# Tuning a minibinder against a YggL family protein

A tryptophan in a loop near the C-terminus marks one edge of this site on a YggL family protein from an unclassified Caballeronia. Beside it lie a sheet with exposed cysteines and an acidic helix. No assay was run: every structure and binding outcome here was computed.

Target sequence: MAKNYNRRQRKKLHLGEFQELVFRARAQLVQALDAEQIDILIDTFLEECVEANGMLVCGGINEDGLAFCVQSERLRGSATDSQREIMRQWLEGRPEFIDIEISALMDGWYGYPDD

Starting binder, 94 residues: LRRSEAARELLRRIAEAGGGAPVELPEGYEETTIEVAGRTVRVFAKKGLDVDYKRLARRIARVLEFDPNFTPDKRNPNPYPVPGPLVFFQLVPQ

This is the structural model for those sequences.
């Protein structure tokens, strides 16, 4: 049975209008990169794709590829489908990546249980 | 580079430590430990940055659900910006 929450409860629990939507991005590296190449790639990604387009990311890159949770830069804001498309296009435009996966928007606090 | 010299140096030290050894913090950084999905996570953040650790833990959980074996390599630990200046984290080996 669903609980009725007032506005204060919804804000505290991040429900309803206080939901924060995120998406996840994953890609494989075509081939291993040295530390300097990785450092440059990350800086370029953060500047051109993430920060320029109102996103923040949580994740990283390793010898296998990258994986990130992507959120809005706005406090309590939601990521958007436009940002999903921007990130997909940026990754597809780089020669370093293959097998690019961009998830649908999902709840950043509660996720969606994997059934 | 967009990251400051201190941020780049911190990342090198985090990579050398591999998650299990102490890290000498450059000026302006502090370390905190949080728990995410049963994993211990070291978080390195600039002093004075108001990090929402509950939100951060949920975002880290979203990554771990996505790739439960995800581990930053020694050369490139996770350089994650989370509200404001850069915040880095590293999984502690079990």
């Amino acid at each position: 049975m669903a609980k009725n929450y007032n506005r204060r409860q919804r804000k505290k629990l991040h429900l309803g209008e206080f939901q924060e939507l995120v998406f996840r991005a994953r890609a494989q590296l075509v081939q291993a990169l040295d530390a300097e190449q990785i450092d440059i790639l990350i800086d370029t990604f953060l500047e051109e794709c993430v920060e320029a387009n109102g996103m923040l990311v949580c994740g990283g890159i390793n010898e296998d590829g990258l994986a990130f949770c992507v959120q809005s830069e706005r406090l309590r804001g939601s990521a958007t489908d436009s940002q999903r498309e921007i990130m997909r296009q940026w990754l597809e435009g780089r020669p370093e990546f293959i097998d690019i996966e961009i998830s649908a928007l999902m709840d950043g606090w509660y996720g969606y249980p994997d059934d | 580079l967009r990251r400051s010299e201190a941020a780049r140096e911190l990342l090198r030290r985090i990579a050398e430590a591999g998650g299990g050894a102490p890290v000498e913090l450059p000026e302006g950084y502090e370390e905190t430990t949080i728990e995410v999905a049963g994993r211990t996570v070291r978080v390195f953040a600039k002093k004075g940055l108001d990090v929402d650790y509950k939100r951060l833990a949920r975002r880290i959980a979203r990554v771990l659900e996505f790739d439960p074996n995800f581990t930053p390599d020694k050369r490139n630990p996770n350089p994650y910006p989370v509200p404001g200046p850069l915040v880095f984290f590293q999984l502690v080996p079990q």

Mutations were always made in the binder, on the running best, and the partners listed for each residue belong to the target.

## Trial 1: Positions 65 and 66

Glu65 to Leu and Phe66 to Asp altered the binder's second helix. Glu65 had formed a salt bridge with Arg24, while Phe66 lay across Arg24, Ala25 and Arg26, its backbone hydrogen-bonded to Arg26. Introducing the pair sharply lowered predicted affinity. No reliable bound arrangement emerged. Placing a charge where a ring had covered the sheet may have been costly, but neither mutation was tested alone.

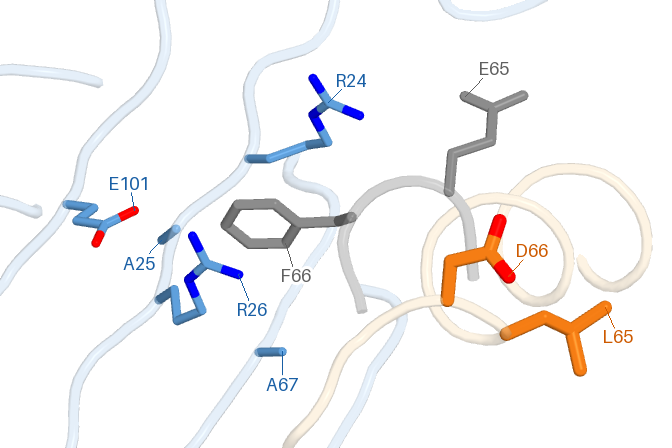
Phe66 to Asp and Glu65 to Leu, overlaid on the earlier pose near target Arg24 and Arg26, with old side chains gray, new ones orange and target residues blue. In every panel, a dashed line is a polar contact in that particular model; the text counts only contacts that most of the models share.

## Trial 2: Positions 59, 73 and 81

Arg59 to Tyr came with Asp73 to Leu and Pro81 to Tyr. Helical Arg59 had paired with Glu20 and hydrogen-bonded to Gln71 and the Gly108 backbone; Asp73 grazed Glu63, and Pro81 touched Leu46. The takeaway: predicted binding deteriorated greatly. Leu73 gained contact with Asn62, and Tyr81 a backbone bond to Gly59, but Tyr59 retained only a hydrogen bond to Glu20 from the arginine's polar network. That loss plausibly outweighed the gains.

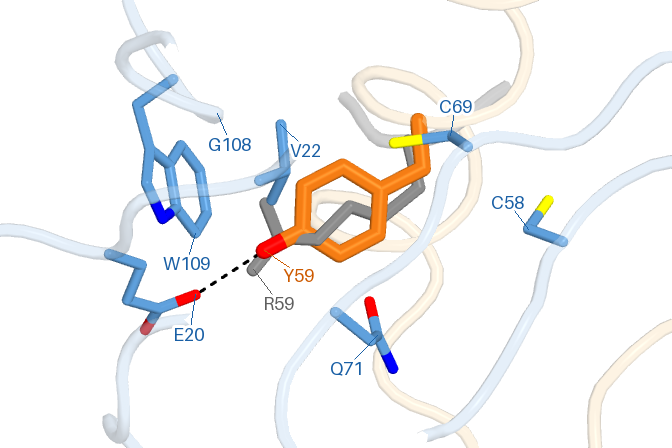
Arg59 to Tyr, with target Glu20, Gln71 and Gly108.

## Trial 3: Positions 54 and 62

Lys54 to Glu and Arg62 to Leu both fell in the second helix. Lys54 had rested on Trp109; Arg62 touched Cys69 and hydrogen-bonded to the backbone of Gly108 and Trp109. Where these mutations were made, predicted affinity climbed, and both were carried forward. Glu54 still met Trp109, while Leu62 settled against Cys69 and Gly108 and bonded to Arg24 through its backbone. Leucine may suit this largely nonpolar patch, though the credit cannot be divided.

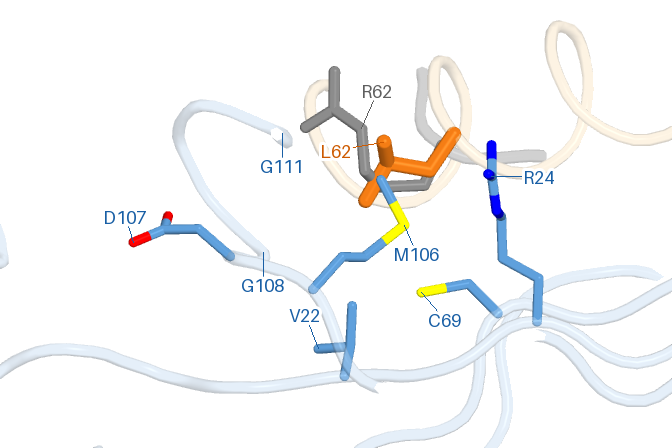
Arg62 to Leu, with target Arg24, Cys69 and Gly108.

## Trial 4: Positions 3, 66 and 79

Arg3 to His, Phe66 to Lys and Pro79 to Ser were combined. Arg3 had bridged to Asp39 and Asp43, Phe66 now also reached Glu101 and Ser103, and Pro79 touched Cys58. The trio left the modelled hold about as it was, and was not kept. His3 only brushed Asp43, Ser79 met Val57, and Lys66 still lay along Arg24 and Arg26. Its long hydrocarbon stem may partly replace a ring, as aspartate could not.

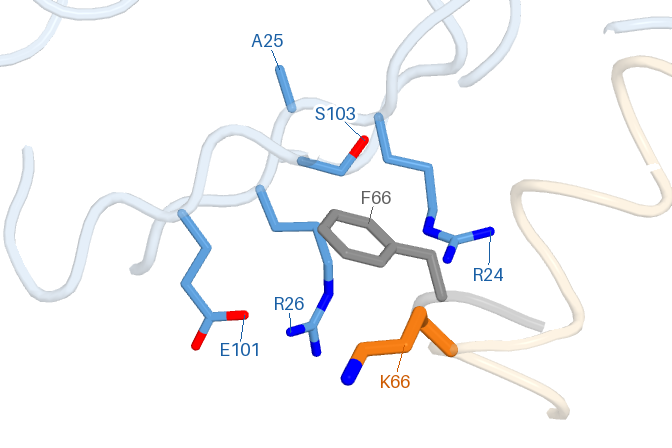
Phe66 to Lys, with target Arg24, Arg26, Glu101 and Ser103.

## Trial 5: Positions 67, 77 and 79

Asp67 to Asn accompanied Pro77 to Tyr and Pro79 to Phe. Loop residue Asp67 had touched Arg26 and Ala67. In the binder's third strand, Pro77 sat among Ile42, Leu46, Val57, Gly60 and Phe68, and Pro79 against Cys58. As for this set, the binder ended up with far better predicted binding, and became the running best.

Asn67 stayed on Ala67. Tyr77 met Ile38, Phe79 took over the hydrophobic patch of Ile42, Leu46 and Phe68, and their backbones bonded to Ile61 and Gly59, respectively. Proline lacks an amide hydrogen, so its removal probably helped the strand pair with the target's sheet, although no mutation was isolated.

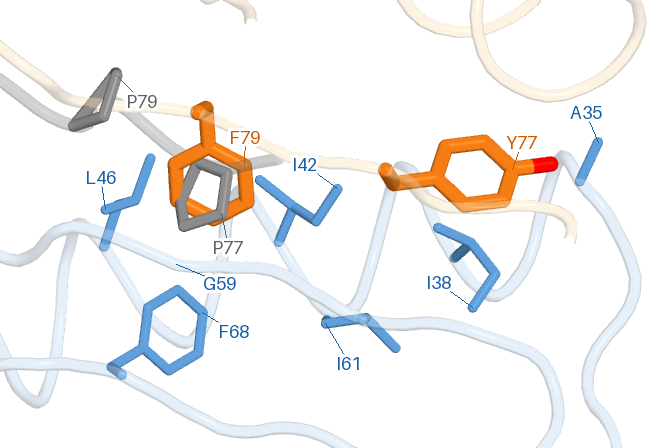
Pro77 to Tyr and Pro79 to Phe, with the old binder overlaid on the new pose near target Ile38, Ile42, Gly59 and Ile61.

## Trial 6: Position 81

Pro81 to Val changed a residue in the same strand, now lying against Leu56 and Val57. Introducing valine raised predicted affinity, and it was retained. Val81 kept both partners and added a backbone hydrogen bond to Val57, likely extending the strand pairing. Tyrosine here had also gained a backbone bond, but in a different pose and alongside other mutations.

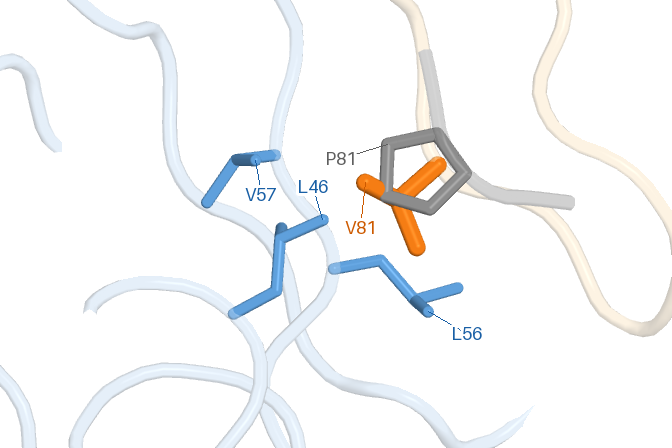
Pro81 to Val, with target Leu46, Leu56 and Val57.

## Trial 7: Position 60

Ile60 to Val shortened a helical side chain that scarcely reached Cys58. The takeaway was that predicted binding held steady, so isoleucine stayed. Valine was equally distant, suggesting that this position contributes little directly.

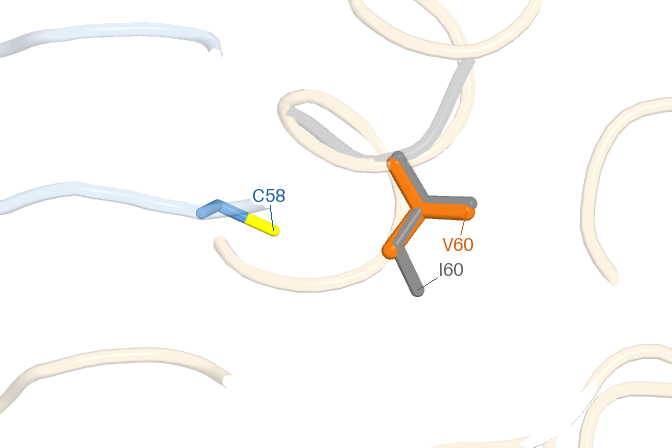
Ile60 to Val, beside target Cys58.

## Trial 8: Positions 60 and 67

Ile60 to Val, at the fringe of Cys58, was paired with Asn67 to Glu, where asparagine had touched Ala67. With both made, computed affinity was preserved, and neither was adopted. Glu67 added a salt bridge to Arg26, but exposed ion pairs often barely repay the cost of displacing water.

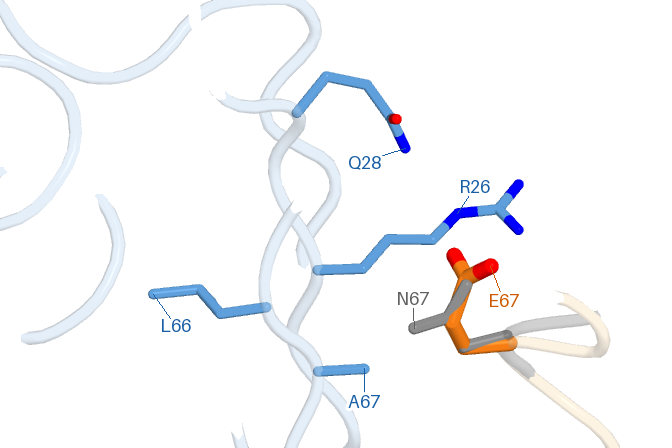
Asn67 to Glu, with target Arg26 and Ala67.

## Trial 9: Position 65

Glu65 to Lys reversed the charge that had paired with Arg24. This left the predicted hold much as it was, and the running best stood. Lys65 hardly contacted Arg24, so the bridge appeared dispensable, which casts more suspicion on Asp66 in trial 1.

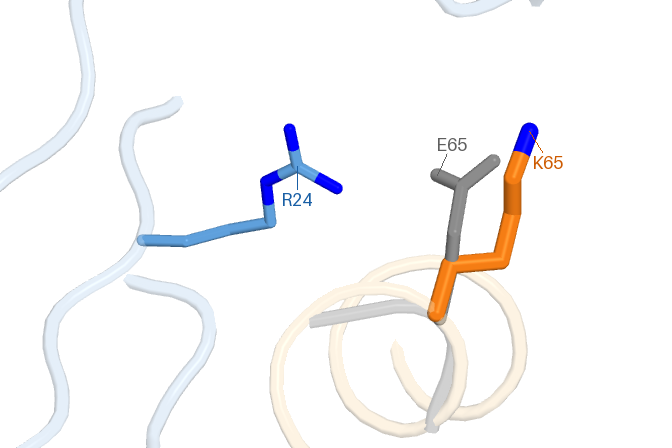
Glu65 to Lys, beside target Arg24.

## Trial 10: Position 80

Tyr80 to Glu replaced a third-strand ring resting on Cys58. The binder was predicted to bind about as well as before, and tyrosine remained. Glu80 also touched Cys58, so that contact apparently needed no ring.

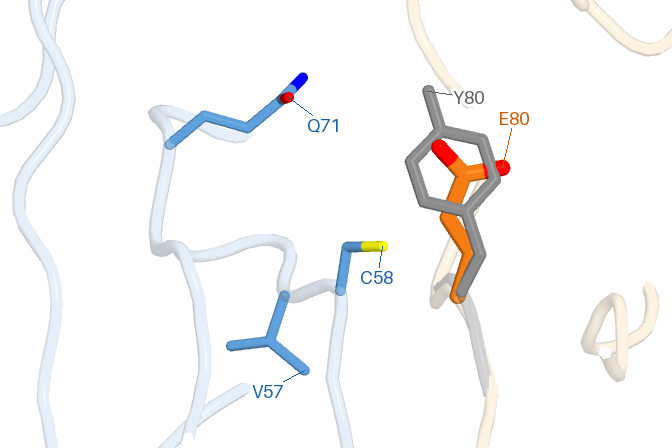
Tyr80 to Glu, with target Val57, Cys58 and Gln71.

## Trial 11: Positions 2 and 65

Arg2 to Tyr and Glu65 to Ala removed salt bridges to Glu51 and Arg24, respectively. Introducing them kept predicted affinity about level, and they were set aside. Tyr2 hydrogen-bonded to Asp39 and touched Ile42, perhaps compensating, while Ala65 made only glancing contacts.

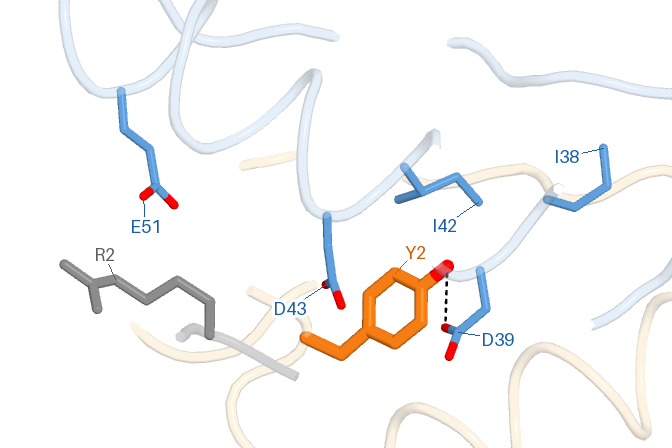
Arg2 to Tyr, with target Asp39, Ile42 and Glu51.

## Trial 12: Position 12

Arg12 to Leu altered a first-helix residue that had touched Ala35 and paired with Asp39. The takeaway: computed binding held steady, and arginine stayed. Leu12 just skimmed Ala35, but the binder's Arg8 picked up Asp39, suggesting that neighbouring arginines can cover for each other.

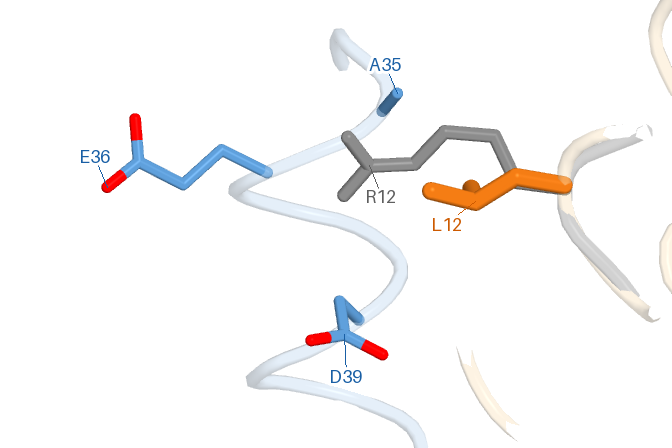
Arg12 to Leu, with target Ala35 and Asp39.

## Trial 13: Positions 3 and 8

Arg3 to Lys and Arg8 to Tyr changed residues that had both bridged to Asp43, with Arg3 also engaging Asp39 and Ile42. Where the two were made, predicted affinity was preserved; neither was kept. Lys3 lost the bridges, but Tyr8 lay against both aspartates and hydrogen-bonded to Asp43, possibly offsetting the loss.

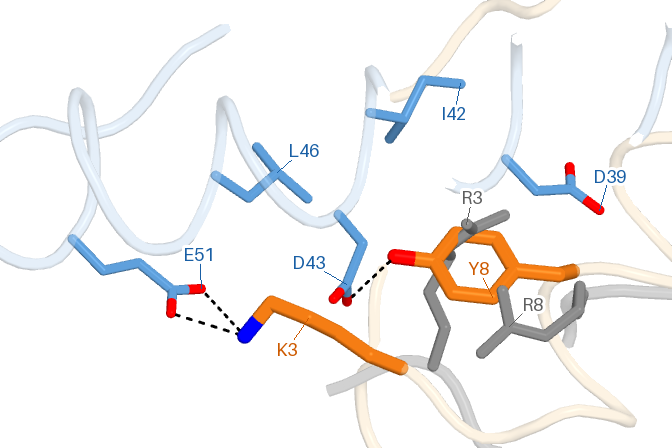
Arg3 to Lys and Arg8 to Tyr, with target Asp39, Ile42 and Asp43.

## Trial 14: Positions 2 and 70

Arg2 to Glu was joined by Phe70 to Trp. Arg2 had paired with Glu51, and loop residue Phe70 covered Gly59, Gly60, Asn62 and Ala67. The mutations left the modelled hold essentially unchanged and were dropped. Glu2 found no lasting partner, and Trp70 touched only Gly59. The contacts do not explain why these losses cost so little.

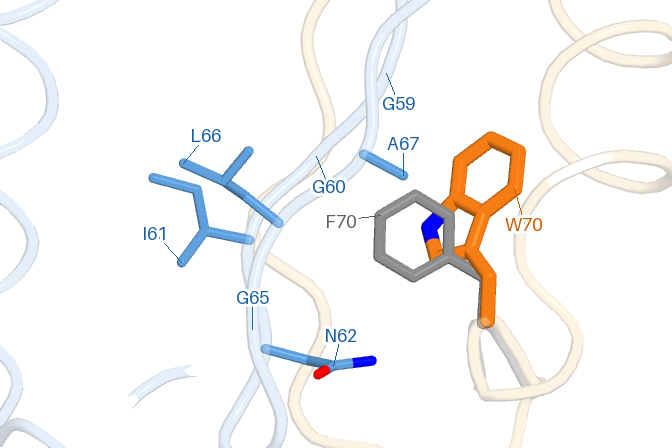
Phe70 to Trp, with target Gly59, Gly60, Asn62 and Ala67.

## Trial 15: Position 54

Glu54 to Met removed a charge next to Trp109. As for methionine, predicted binding ended up about the same, so glutamate remained. Met54 leaned on the indole ring as lysine and glutamate had, suggesting that negative charge was unnecessary here.

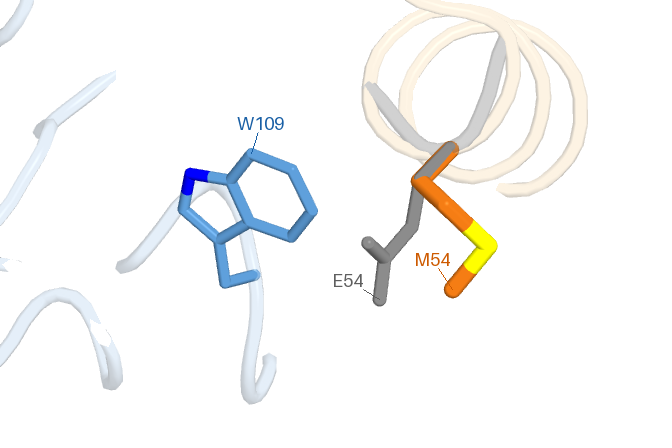
Glu54 to Met, beside target Trp109.

## Trial 16: Positions 75 and 80

Arg75 to Lys and Tyr80 to Phe were conservative swaps. Arg75 had bonded to Glu63 through its loop backbone, and Tyr80 touched Cys58. Introducing both kept predicted affinity about where it was, and the running best stood. Both contacts survived, presumably because neither relied on the side-chain tip.

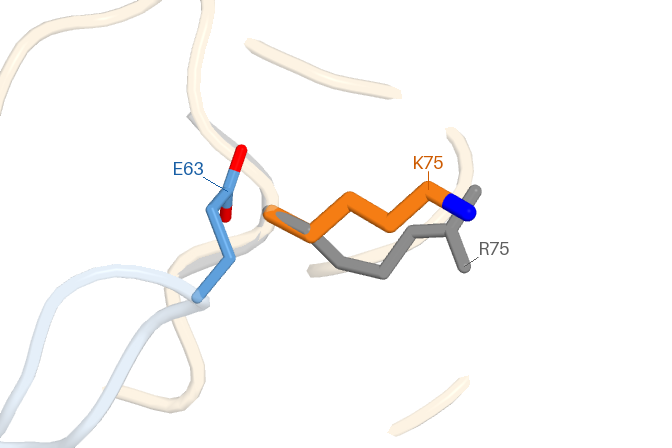
Arg75 to Lys, beside target Glu63.

## What the predictions favor

The best design came from trial 6 and was predicted to bind far better than the start, with a confidently modelled interface. It carried Glu54, Leu62, Asn67, Tyr77, Phe79 and Val81.

Final binder: LRRSEAARELLRRIAEAGGGAPVELPEGYEETTIEVAGRTVRVFAKKGLDVDYERLARRIALVLEFNPNFTPDKRNYNFYVVPGPLVFFQLVPQ

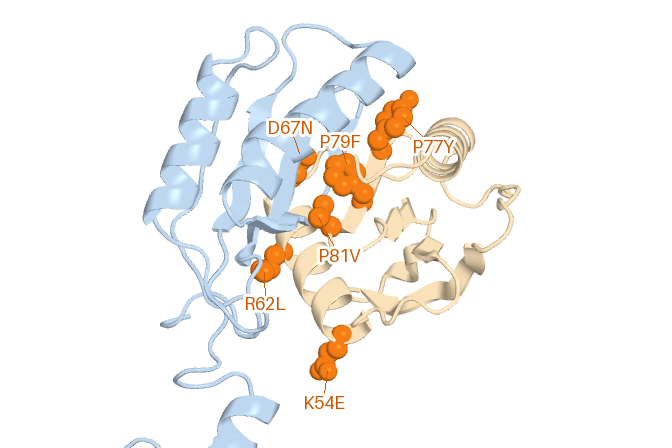
The final complex, with the target pale blue, the binder pale orange and side chains differing from the start as orange spheres.

Above all, the predictions favor a binder strand pairing with the target's Val57, Gly59 and Ile61. Binder positions 77, 79 and 81 did best without proline, with aromatics at 77 and 79 facing the target's Ile38, Ile42 and Phe68, and valine at 81 against its Leu56 and Val57.

On the binder's second helix, they favor leucine at 62 over the target's Cys69, arginine at 59 for its Glu20, Gln71 and Gly108, and a ring or long side chain at 66 across its Arg24 and Arg26. Tyr59 and Asp66 are best avoided, though each was tested only in combination. Binder positions 54, 60, 65 and 80 tolerated change, and rearranging peripheral salt bridges brought no clear predicted gain.